# Reading substitutions in an antibody against an Aequorivita peptidylprolyl isomerase

The target is a peptidylprolyl isomerase from Aequorivita, possibly a single domain of it: MKKIASILILLLSISAFSQDPVFQKSNPKAEERAIEITNSYDLQLSLTEKQELLFQQKVAEFLIRRYKIESEFSGKEKLDLLYNLQREETAEMNDILTRPQMDVYKQVKPTIQPLETVEKE

The starting antibody Fv, numbered sequentially along each chain, is: VH: EVQLVESGGGLVQPGGSLRLSCAASGYTISNSIMNWVRQAPGKGLEWVGMINVWTGITRYNQKFKDRFTISVDKSKNTLYLQMNSLRAEDTAVYYCARLGPDPITNHLAYWGQGTLVTVSS VL: DIQMTQSPSSLSASVGDRVTITCRASKTISKLLAWYQQKPGKAPKLLIYSASKLQSGVPSRFSGSGSGTDFTLTISSLQPEDFATYYCQQFLSGRLTFGQGTKVEIK

Here is the predicted structure of the unmutated complex.
């Protein structure tokens, strides 16, 4: 009886971990930030309505993944993961943007979405 | 010091044309996003349009799209507004304005003092 | 296009009063909202950008709040130089829309 009840309590605790509060917390933040980032790119790219929607959704997806990396890692390991994530995001934008738009996107990305924001104090 | 100075306003008959100028000093216009905003006497602010000087992309308030054209002369560091088929309701003070330097920003940080256009029989 | 509805259109207040002005967007604009002050015969002056960030040189009695569709400009203690017209402005997709303005007058 005691061992079975302890296992059930442990299994319920494992199920609770599948709903990570940090992940849930970053979804509204990622959605709002994606709107702002997409708006900045649109000033440079002149996105169509369809492109804007798809671009924004892609940015939000990658922001969620970025926030997870930032919450779990630090130092060089964090920067390496963010660099790889940025490369993946850039590659996926080929499916949304035209070739001329991609050329501008790559030029402005370090300014609009720097690999790490330098905020001291 | 950043300065924006509008000129070219004056009295014009309905159906006439006028070109406004906005001379920029204290910075180079080449990488700026420049805007025109107007204000009819006793009325609120109304956006006319913008140009991204680096890309050449323009956006217009649909109210003006076919009558007003924004252009730039980078060598003279000057923004223009060409207004055609003018109507009495186009009587306003016309301001040029520049976005702030923040790559995510969506605000008009620098304004000229305006030039008055009067459209009257 | 996105419509910006500003309220009230005018108000009367005394020096030292707390003043609140609201702005509503017809659809979500995230934090892509700015507030401007304009005095008669002058160009508008930026007060607040990104809904809540003070522009350099703007007194701390000015504050902004909100995200999405509902935004507020607050002046915590009105000063004589604050009697002016105030405008909100959105900048989604590079197309600006201003509110109708709120004139703040001396009582």
């Amino acid at each position: 009886m005691k061992k079975i009840a302890s296992i059930l309590i442990l299994l319920l605790s494992i199920s609770a971990f599948s709903q990570d509060p940090v992940f849930q917390k970053s979804n509204p933040k990622a959605e709002e930030r994606a709107i702002e980032i997409t708006n900045s790119y649109d000033l440079q790219l002149s996105l169509t309505e369809k492109q804007e929607l798809l671009f924004q959704q892609k940015v939000a997806e990658f922001l969620i993944r970025r926030y997870k990396i930032e919450s779990e890692f630090s130092g060089k390991e964090k920067l390496d993961l963010l660099y790889n994530l940025q490369r993946e995001e850039t590659a996926e934008m080929n499916d949304i943007l035209t070739r001329p738009q991609m050329d501008v996107y790559k030029q402005v990305k370090p300014t609009i979405q720097p690999l790490e924001t330098v905020e001291k104090e | 010091e950043v300065q924006l100075v509008e000129s070219g306003g004056g009295l014009v008959q309905p159906g006439g044309s006028l070109r406004l100028s906005c001379a920029a000093s204290g910075y180079t216009i080449s990488n700026s996003i420049m805007n025109w905003v107007r204000q009819a006497p006793g009325k609120g602010l109304e956006w006319v349009g913008m140009i991204n000087v680096w890309t050449g992309i323009t956006r217009y308030n649909q109210k003006f799209k076919d009558r007003f054209t924004i252009s730039v002369d980078k060598s003279k560091n000057t923004l223009y507004l060409q207004m055609n088929s003018l109507r009495a309701e186009d009587t306003a003070v016309y301001y040029c304005a520049r976005l702030g330097p923040d790559p995510i920003t969506n605000h008009l940080a620098y304004w000229g003092q305006g030039t008055l256009v009067t459209v009257s029989s | 296009d996105i419509q910006m509805t500003q309220s009230p259109s005018s108000l009367s207040a005394s020096v030292g009063d707390r003043v609140t002005i609201t702005c509503r967007a017809s659809k979500t604009i995230s934090k892509l909202l700015a507030w401007y002050q304009q005095k008669p015969g002058k160009a508008p002056k930026l007060l607040i950008y990104s809904a809540s960030k003070l522009q350099s040189g703007v007194p701390s009695r000015f504050s902004g709040s909100g995200s999405g569709t509902d935004f507020t400009l607050t002046i915590s203690s009105l000063q004589p130089e604050d009697f002016a017209t105030y405008y909100c402005q959105q900048f989604l997709s590079g197309r600006l829309t201003f509110g109708q303005g709120t004139k703040v007058e001396i009582k």

Every structure and every effect on binding described here is a computer prediction, not a measurement.

## Heavy-chain Asn52Asp

In the computational model, does heavy-chain Asn52Asp tighten or loosen the complex? It loosens it greatly, and the starting design remains the current lead.

Asn52, in CDR-H2, hydrogen-bonds to the target's Gln44 and to the backbone of its Leu43. With aspartate, the model cannot place the antibody reliably. Aspartate has nearly the same shape, but it is charged and cannot donate a hydrogen bond as the amide can, which probably explains the loss.

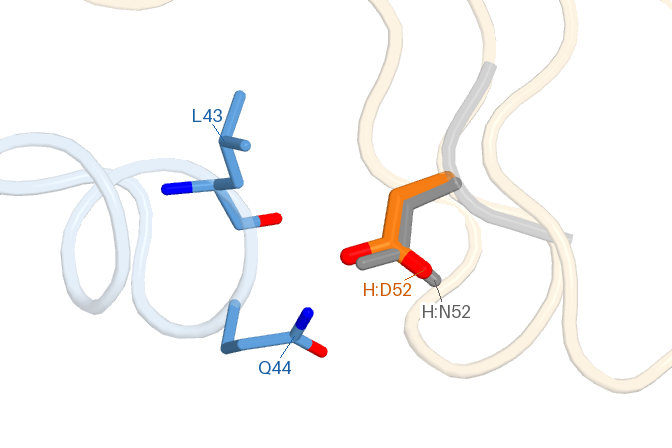
Heavy-chain Asn52Asp is laid onto the earlier pose beside target Leu43 and Gln44, with the old side chain gray, the new one orange and target residues blue. Dashes in these pictures mark polar contacts in a single prediction; a bond that most other predictions lack is treated as absent in the text.

## Heavy-chain Ile57Val with light-chain Leu32Ile/Leu92Phe/Ser93Gly

Do these four substitutions make the antibody stickier? No, it is predicted to be less sticky, and they are dropped.

Heavy-chain Ile57 rests against the target's Leu45 and Ser46, whereas the shorter valine only grazes that region. On the light chain, Ile32 keeps the contacts with target Glu36 and Asn39, and Phe92 lies more fully against Ile35 and Asn39. Gly93 retains a backbone hydrogen bond to target Asn39 but loses serine's bond to Glu52. The losses may outweigh the gains, though no single substitution can be blamed.

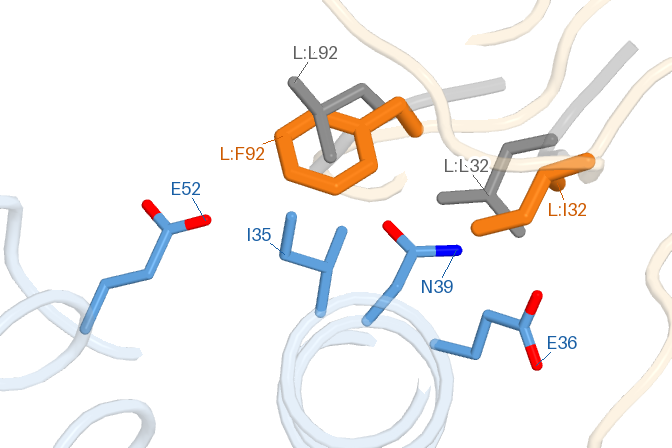
Light-chain Leu32Ile and Leu92Phe are shown with target Ile35, Glu36, Asn39 and Glu52.

## Light-chain Ser30Ala

Does light-chain Ser30Ala improve or worsen binding? It improves predicted binding, and this mutant becomes the current lead.

Ser30, in CDR-L1, touches the target's Ile35 and Glu36 and hydrogen-bonds to Glu36 and the Glu32 backbone. Alanine gives up those bonds and nestles against all three helical residues. A hydroxyl must shed water to enter an interface, and here its bonds may not repay that cost.

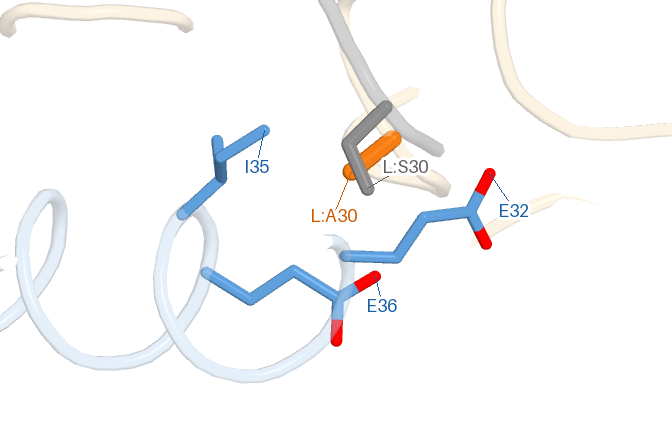
Light-chain Ser30Ala is shown with target Glu32, Ile35 and Glu36.

## Light-chain Gly94Asp

Does light-chain Gly94Asp do anything to binding at all? Yes, it weakens predicted binding severely, so glycine stays.

Gly94, in CDR-L3, only brushes the target's Asn39 and Leu43, and aspartate finds no lasting partner. Meanwhile, heavy-chain Arg59 loses its salt bridge to target Asp42. The new negative charge may disturb that pair, or the loop may need a backbone shape that glycine adopts more easily.

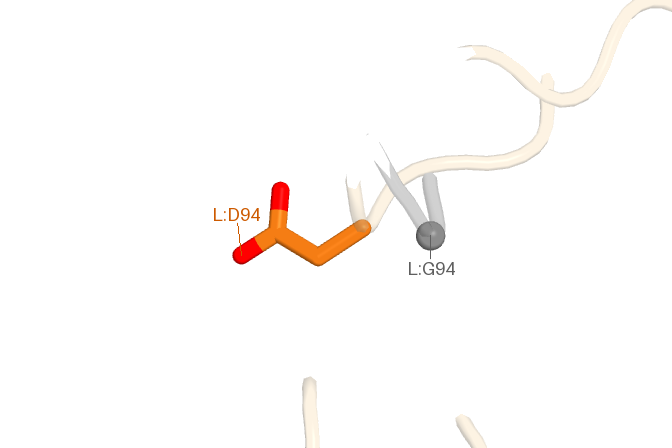
Light-chain Gly94Asp is shown with the old binder laid onto the new pose and no target residue close enough to draw.

## Heavy-chain Asp102Asn with light-chain Lys31Arg/Phe91Leu

Is binding gained or reduced with these three substitutions? It is gained in the model, and all three enter the current lead.

Light-chain Arg31 keeps lysine's backbone hydrogen bond to target Glu36, and also lies against that glutamate and forms a salt bridge with it. Light-chain Leu91 preserves phenylalanine's contacts with target Asn39 and Leu43. Heavy-chain position 102 has no steady contact either way, but the loop around it rearranges: Leu99 meets target Leu43, while Ile104 leaves Glu36 and Ile37 for Ile112 and takes over Pro103's backbone bond to Ser40. The salt bridge is a plausible contributor, but its effect is not isolated.

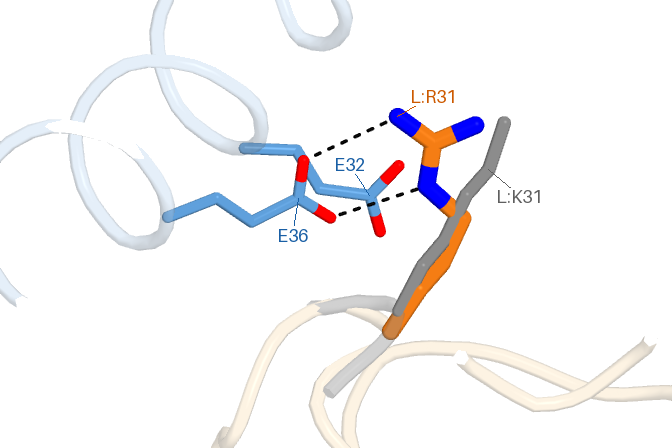
Light-chain Lys31Arg is shown with target Glu32 and Glu36.

## Heavy-chain Trp54Leu/Pro103Gly with light-chain Arg31Tyr/Ser93Phe

How does this mutant stack up against the current lead? It falls far behind in predicted binding and is discarded.

Heavy-chain Trp54 covers the target's Val104 and Gln107, where the smaller leucine makes no sustained contact. Light-chain Tyr31 cannot keep the salt bridge to target Glu36, and Phe93 leans on Glu52 where serine hydrogen-bonded to it. New backbone bonds, from heavy-chain Gly103 to target Gln44 and from light-chain Phe93 to Asn39, apparently do not compensate.

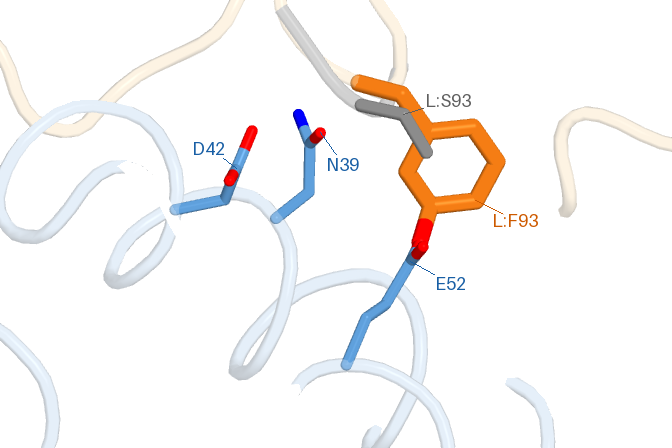
Light-chain Ser93Phe is shown with target Asn39, Asp42 and Glu52.

## Light-chain Arg31Tyr

Does light-chain Arg31Tyr alone tighten or loosen the modelled complex? It loosens it, so arginine stays.

Tyrosine lies against the target's Glu32 and Glu36 and hydrogen-bonds to Glu36, but arginine's salt bridge and backbone bond are gone. Light-chain Ala30 also loses touch with Glu36. This acidic stretch of helix seems to prefer a positive partner. The loss is smaller than in the previous mutant, suggesting that the other substitutions there did harm too.

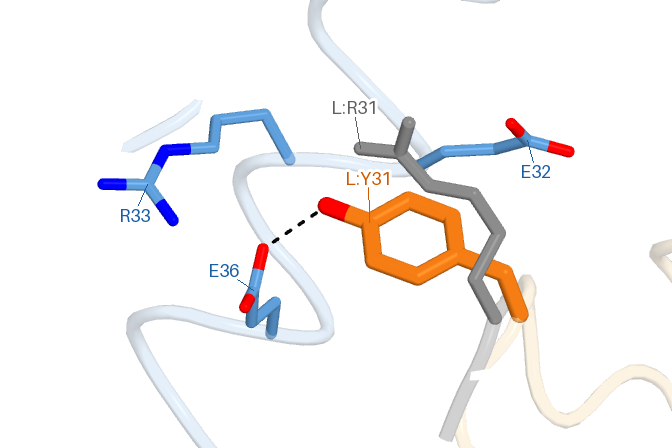
Light-chain Arg31Tyr is shown with target Glu32, Arg33 and Glu36.

## Heavy-chain Ile33Leu with light-chain Ala30Thr

Does this pair make the antibody stickier? No, the model has it less sticky, and neither substitution is kept.

Heavy-chain Leu33 touches target Leu43 just as isoleucine does. Light-chain Thr30 keeps alanine's contacts and adds a hydrogen bond to target Glu36, but neighboring Arg31 loses its backbone bond and close fit to that residue. Heavy-chain Ile104 also loses its bond to target Ser40. The result fits a preference for a small nonpolar residue at light-chain position 30, although Leu33 may share responsibility.

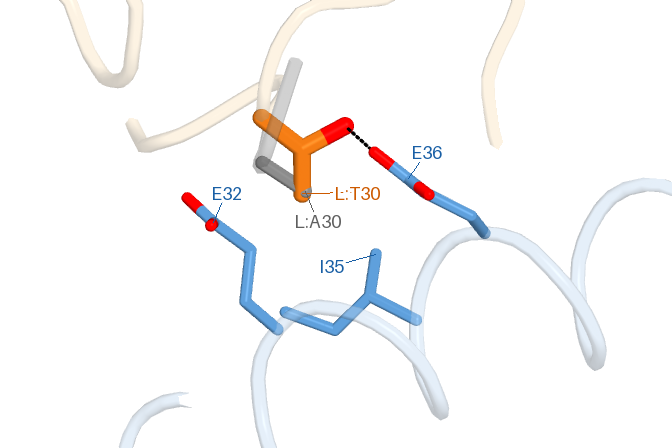
Light-chain Ala30Thr is shown with target Glu32, Ile35 and Glu36.

## Heavy-chain Ile57Gln/Pro103Leu/Thr105Arg with light-chain Leu92Lys

Do these four substitutions improve or worsen binding? They are predicted to improve it, and together they form the new current lead.

Heavy-chain Pro103 only skims the target's Leu43 and Gln44. Leucine reaches Gln44, Val108 and Thr111 and makes a backbone hydrogen bond to Ser40, while neighboring Ile104 gives up its own hold on Ser40 and Ile112. Heavy-chain Gln57 stays against target Ser46, Arg105 has no steady partner, and Arg59 gains a bond to the Leu47 backbone. Light-chain position 92 moves from target Asn39 to Ile35. Better coverage by Leu103 is an appealing explanation, but it is not tested separately.

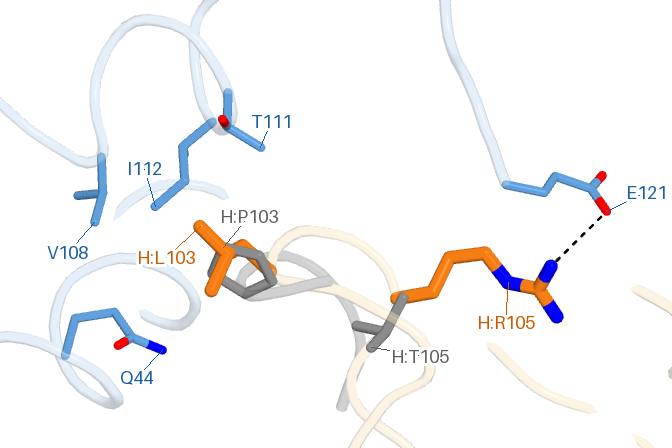
Heavy-chain Pro103Leu and Thr105Arg are shown with target Gln44, Val108, Thr111, Ile112 and Glu121.

## Heavy-chain Ile104Leu

Does heavy-chain Ile104Leu do anything to binding? Not really; it is about neutral in the model, and the current lead stands.

Isoleucine at this CDR-H3 position makes only glancing contact with the target's Ser40, Thr111 and Ile112. Leucine settles against Ile112, but exchanging such similar side chains seems to offer little by itself.

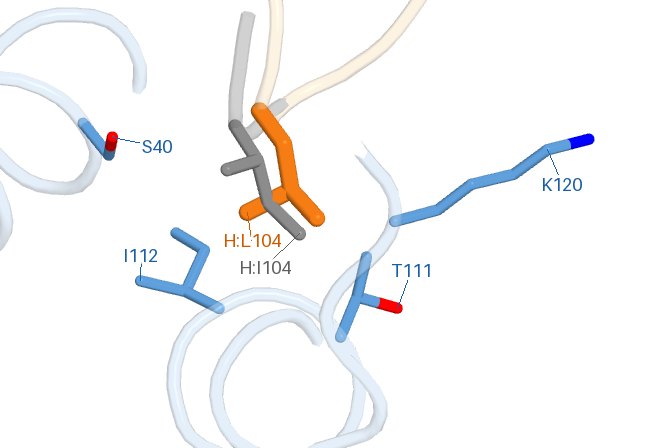
Heavy-chain Ile104Leu is shown with target Ser40, Thr111, Ile112 and Lys120.

## Light-chain Lys53Tyr

Is binding gained or reduced with light-chain Lys53Tyr? Neither; predicted binding is roughly unchanged, and lysine stays.

Neither side chain at this CDR-L2 position holds a contact with the target, which probably explains why such a big change in chemistry matters so little.

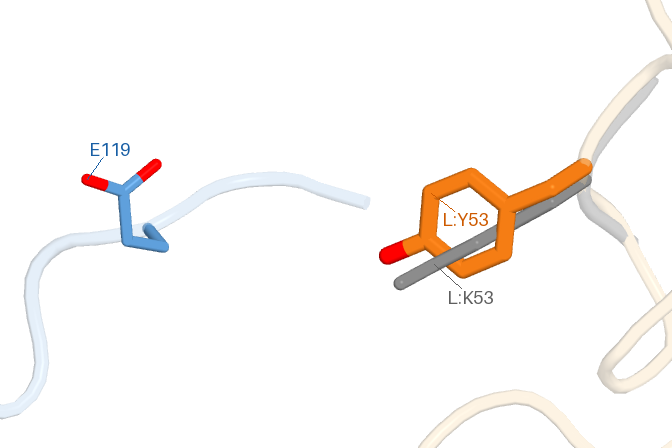
Light-chain Lys53Tyr is shown with target Glu119.

## Heavy-chain Arg59Leu/Leu99Arg with light-chain Arg31Gly

How does this mutant compare with the current lead? Its predicted binding is far behind, and it is set aside.

In the current lead, heavy-chain Arg59 forms a salt bridge with target Asp42, touches Ser46 and bonds to the Leu47 backbone. Light-chain Arg31 pairs with target Glu32 and Glu36, and heavy-chain Leu99 sits against Leu43. The mutant has no dependable modelled arrangement, so its contacts cannot be read. Removing both arginines and putting a charge beside a hydrophobic residue could each be costly.

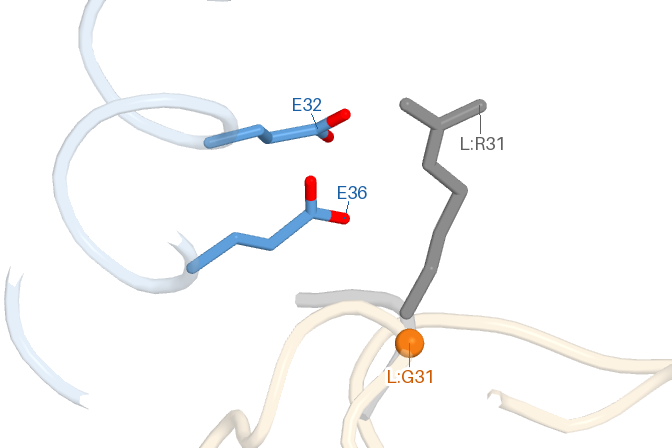
Light-chain Arg31Gly is shown with target Glu32 and Glu36.

## Heavy-chain Ile104Leu/His107Asp

In the model, does heavy-chain Ile104Leu/His107Asp tighten or loosen the complex? It tightens it, and both substitutions join the current lead.

Leu104 now lies against the target's Thr111 as well as Ile112, both of which isoleucine only grazes. Heavy-chain position 107 makes no steady contact as histidine or aspartate. Since Ile104Leu alone is neutral, the gain points to His107Asp or to the combination. An effect on loop shape is possible, but the contacts do not reveal the cause.

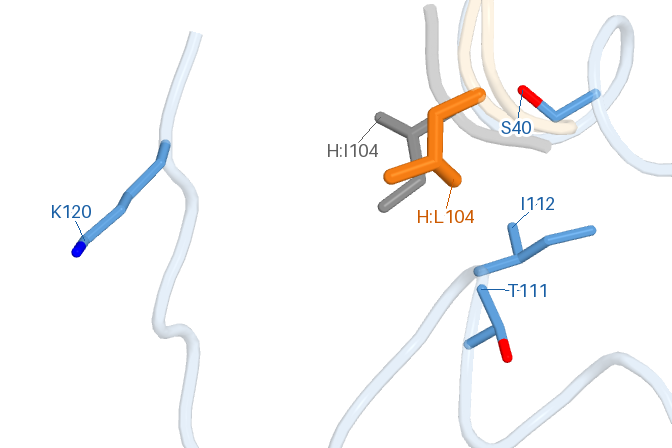
Heavy-chain Ile104Leu is shown with target Ser40, Thr111, Ile112 and Lys120.

## Heavy-chain Asn106Leu

Does heavy-chain Asn106Leu make the antibody stickier? No, it is expected to be less sticky, so asparagine stays.

Asn106 hydrogen-bonds to the target's Asn39. Leucine trades that bond for contact with Asn39 and Leu43, while heavy-chain Leu99 loses Leu43 and Leu104 loses Thr111. Hydrogen bonds appear elsewhere, from heavy-chain Gln57 to target Ser46 and from Arg59 to the Asp42 backbone, without making up the difference. Leucine may both remove a useful polar pairing and displace its neighbors.

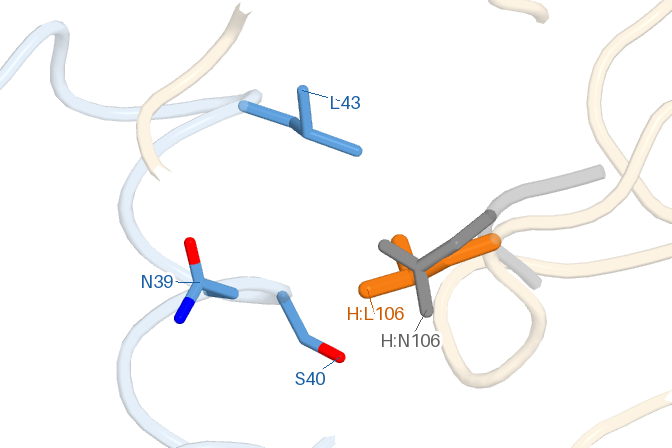
Heavy-chain Asn106Leu is shown with target Asn39, Ser40 and Leu43.

## The resulting design

The best design overall is the Ile104Leu/His107Asp mutant, predicted to bind far better than the start and modelled with a confident interface. It carries heavy-chain Ile57Gln/Asp102Asn/Pro103Leu/Ile104Leu/Thr105Arg/His107Asp and light-chain Ser30Ala/Lys31Arg/Phe91Leu/Leu92Lys.

Its sequence is: VH: EVQLVESGGGLVQPGGSLRLSCAASGYTISNSIMNWVRQAPGKGLEWVGMINVWTGQTRYNQKFKDRFTISVDKSKNTLYLQMNSLRAEDTAVYYCARLGPNLLRNDLAYWGQGTLVTVSS VL: DIQMTQSPSSLSASVGDRVTITCRASKTIARLLAWYQQKPGKAPKLLIYSASKLQSGVPSRFSGSGSGTDFTLTISSLQPEDFATYYCQQLKSGRLTFGQGTKVEIK

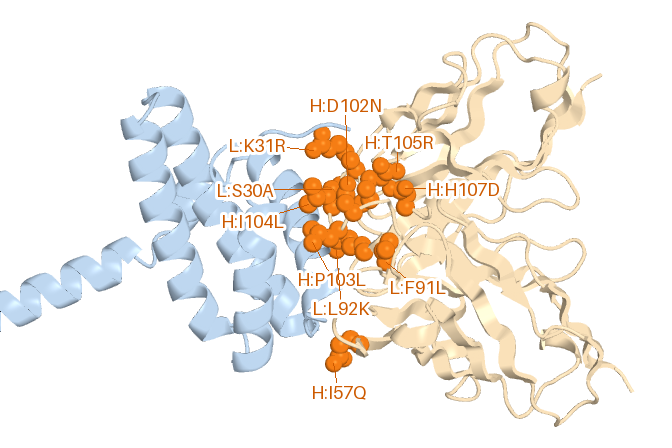
The whole final complex shows the target in pale blue, the binder in pale orange and the side chains that differ from the start as orange spheres.

## What this target wants

The predictions favor a binder that follows the target's helix from Glu32 to Gln44. They favor nonpolar side chains around target Leu43, supplied by heavy-chain Ile33, Met50 and Leu99 and light-chain Leu91. Large hydrophobic residues also cover the target's Val104 to Ile112 region, with heavy-chain Trp54 at one end and Leu103 and Leu104 at the other, though these assignments rest largely on combined substitutions.

The target's acidic residues appear to want positive partners: light-chain Arg31 for Glu36 and heavy-chain Arg59 for Asp42. Neutral amides are favored at heavy-chain position 52, facing target Gln44 and the Leu43 backbone, and at position 106, facing Asn39. On the light chain, the favored residues are small: Ala30 against the helix, Ser93 bonding to target Glu52, and Gly94 with its backbone bonded to Asp42.

The predictions argue against aspartate at heavy-chain position 52 or light-chain position 94, against giving up either arginine's salt bridge, and against making heavy-chain position 106 hydrophobic. They also caution against valuing a contact for its own sake, since an added hydrogen bond or hydrophobic contact can come at the expense of its neighbors.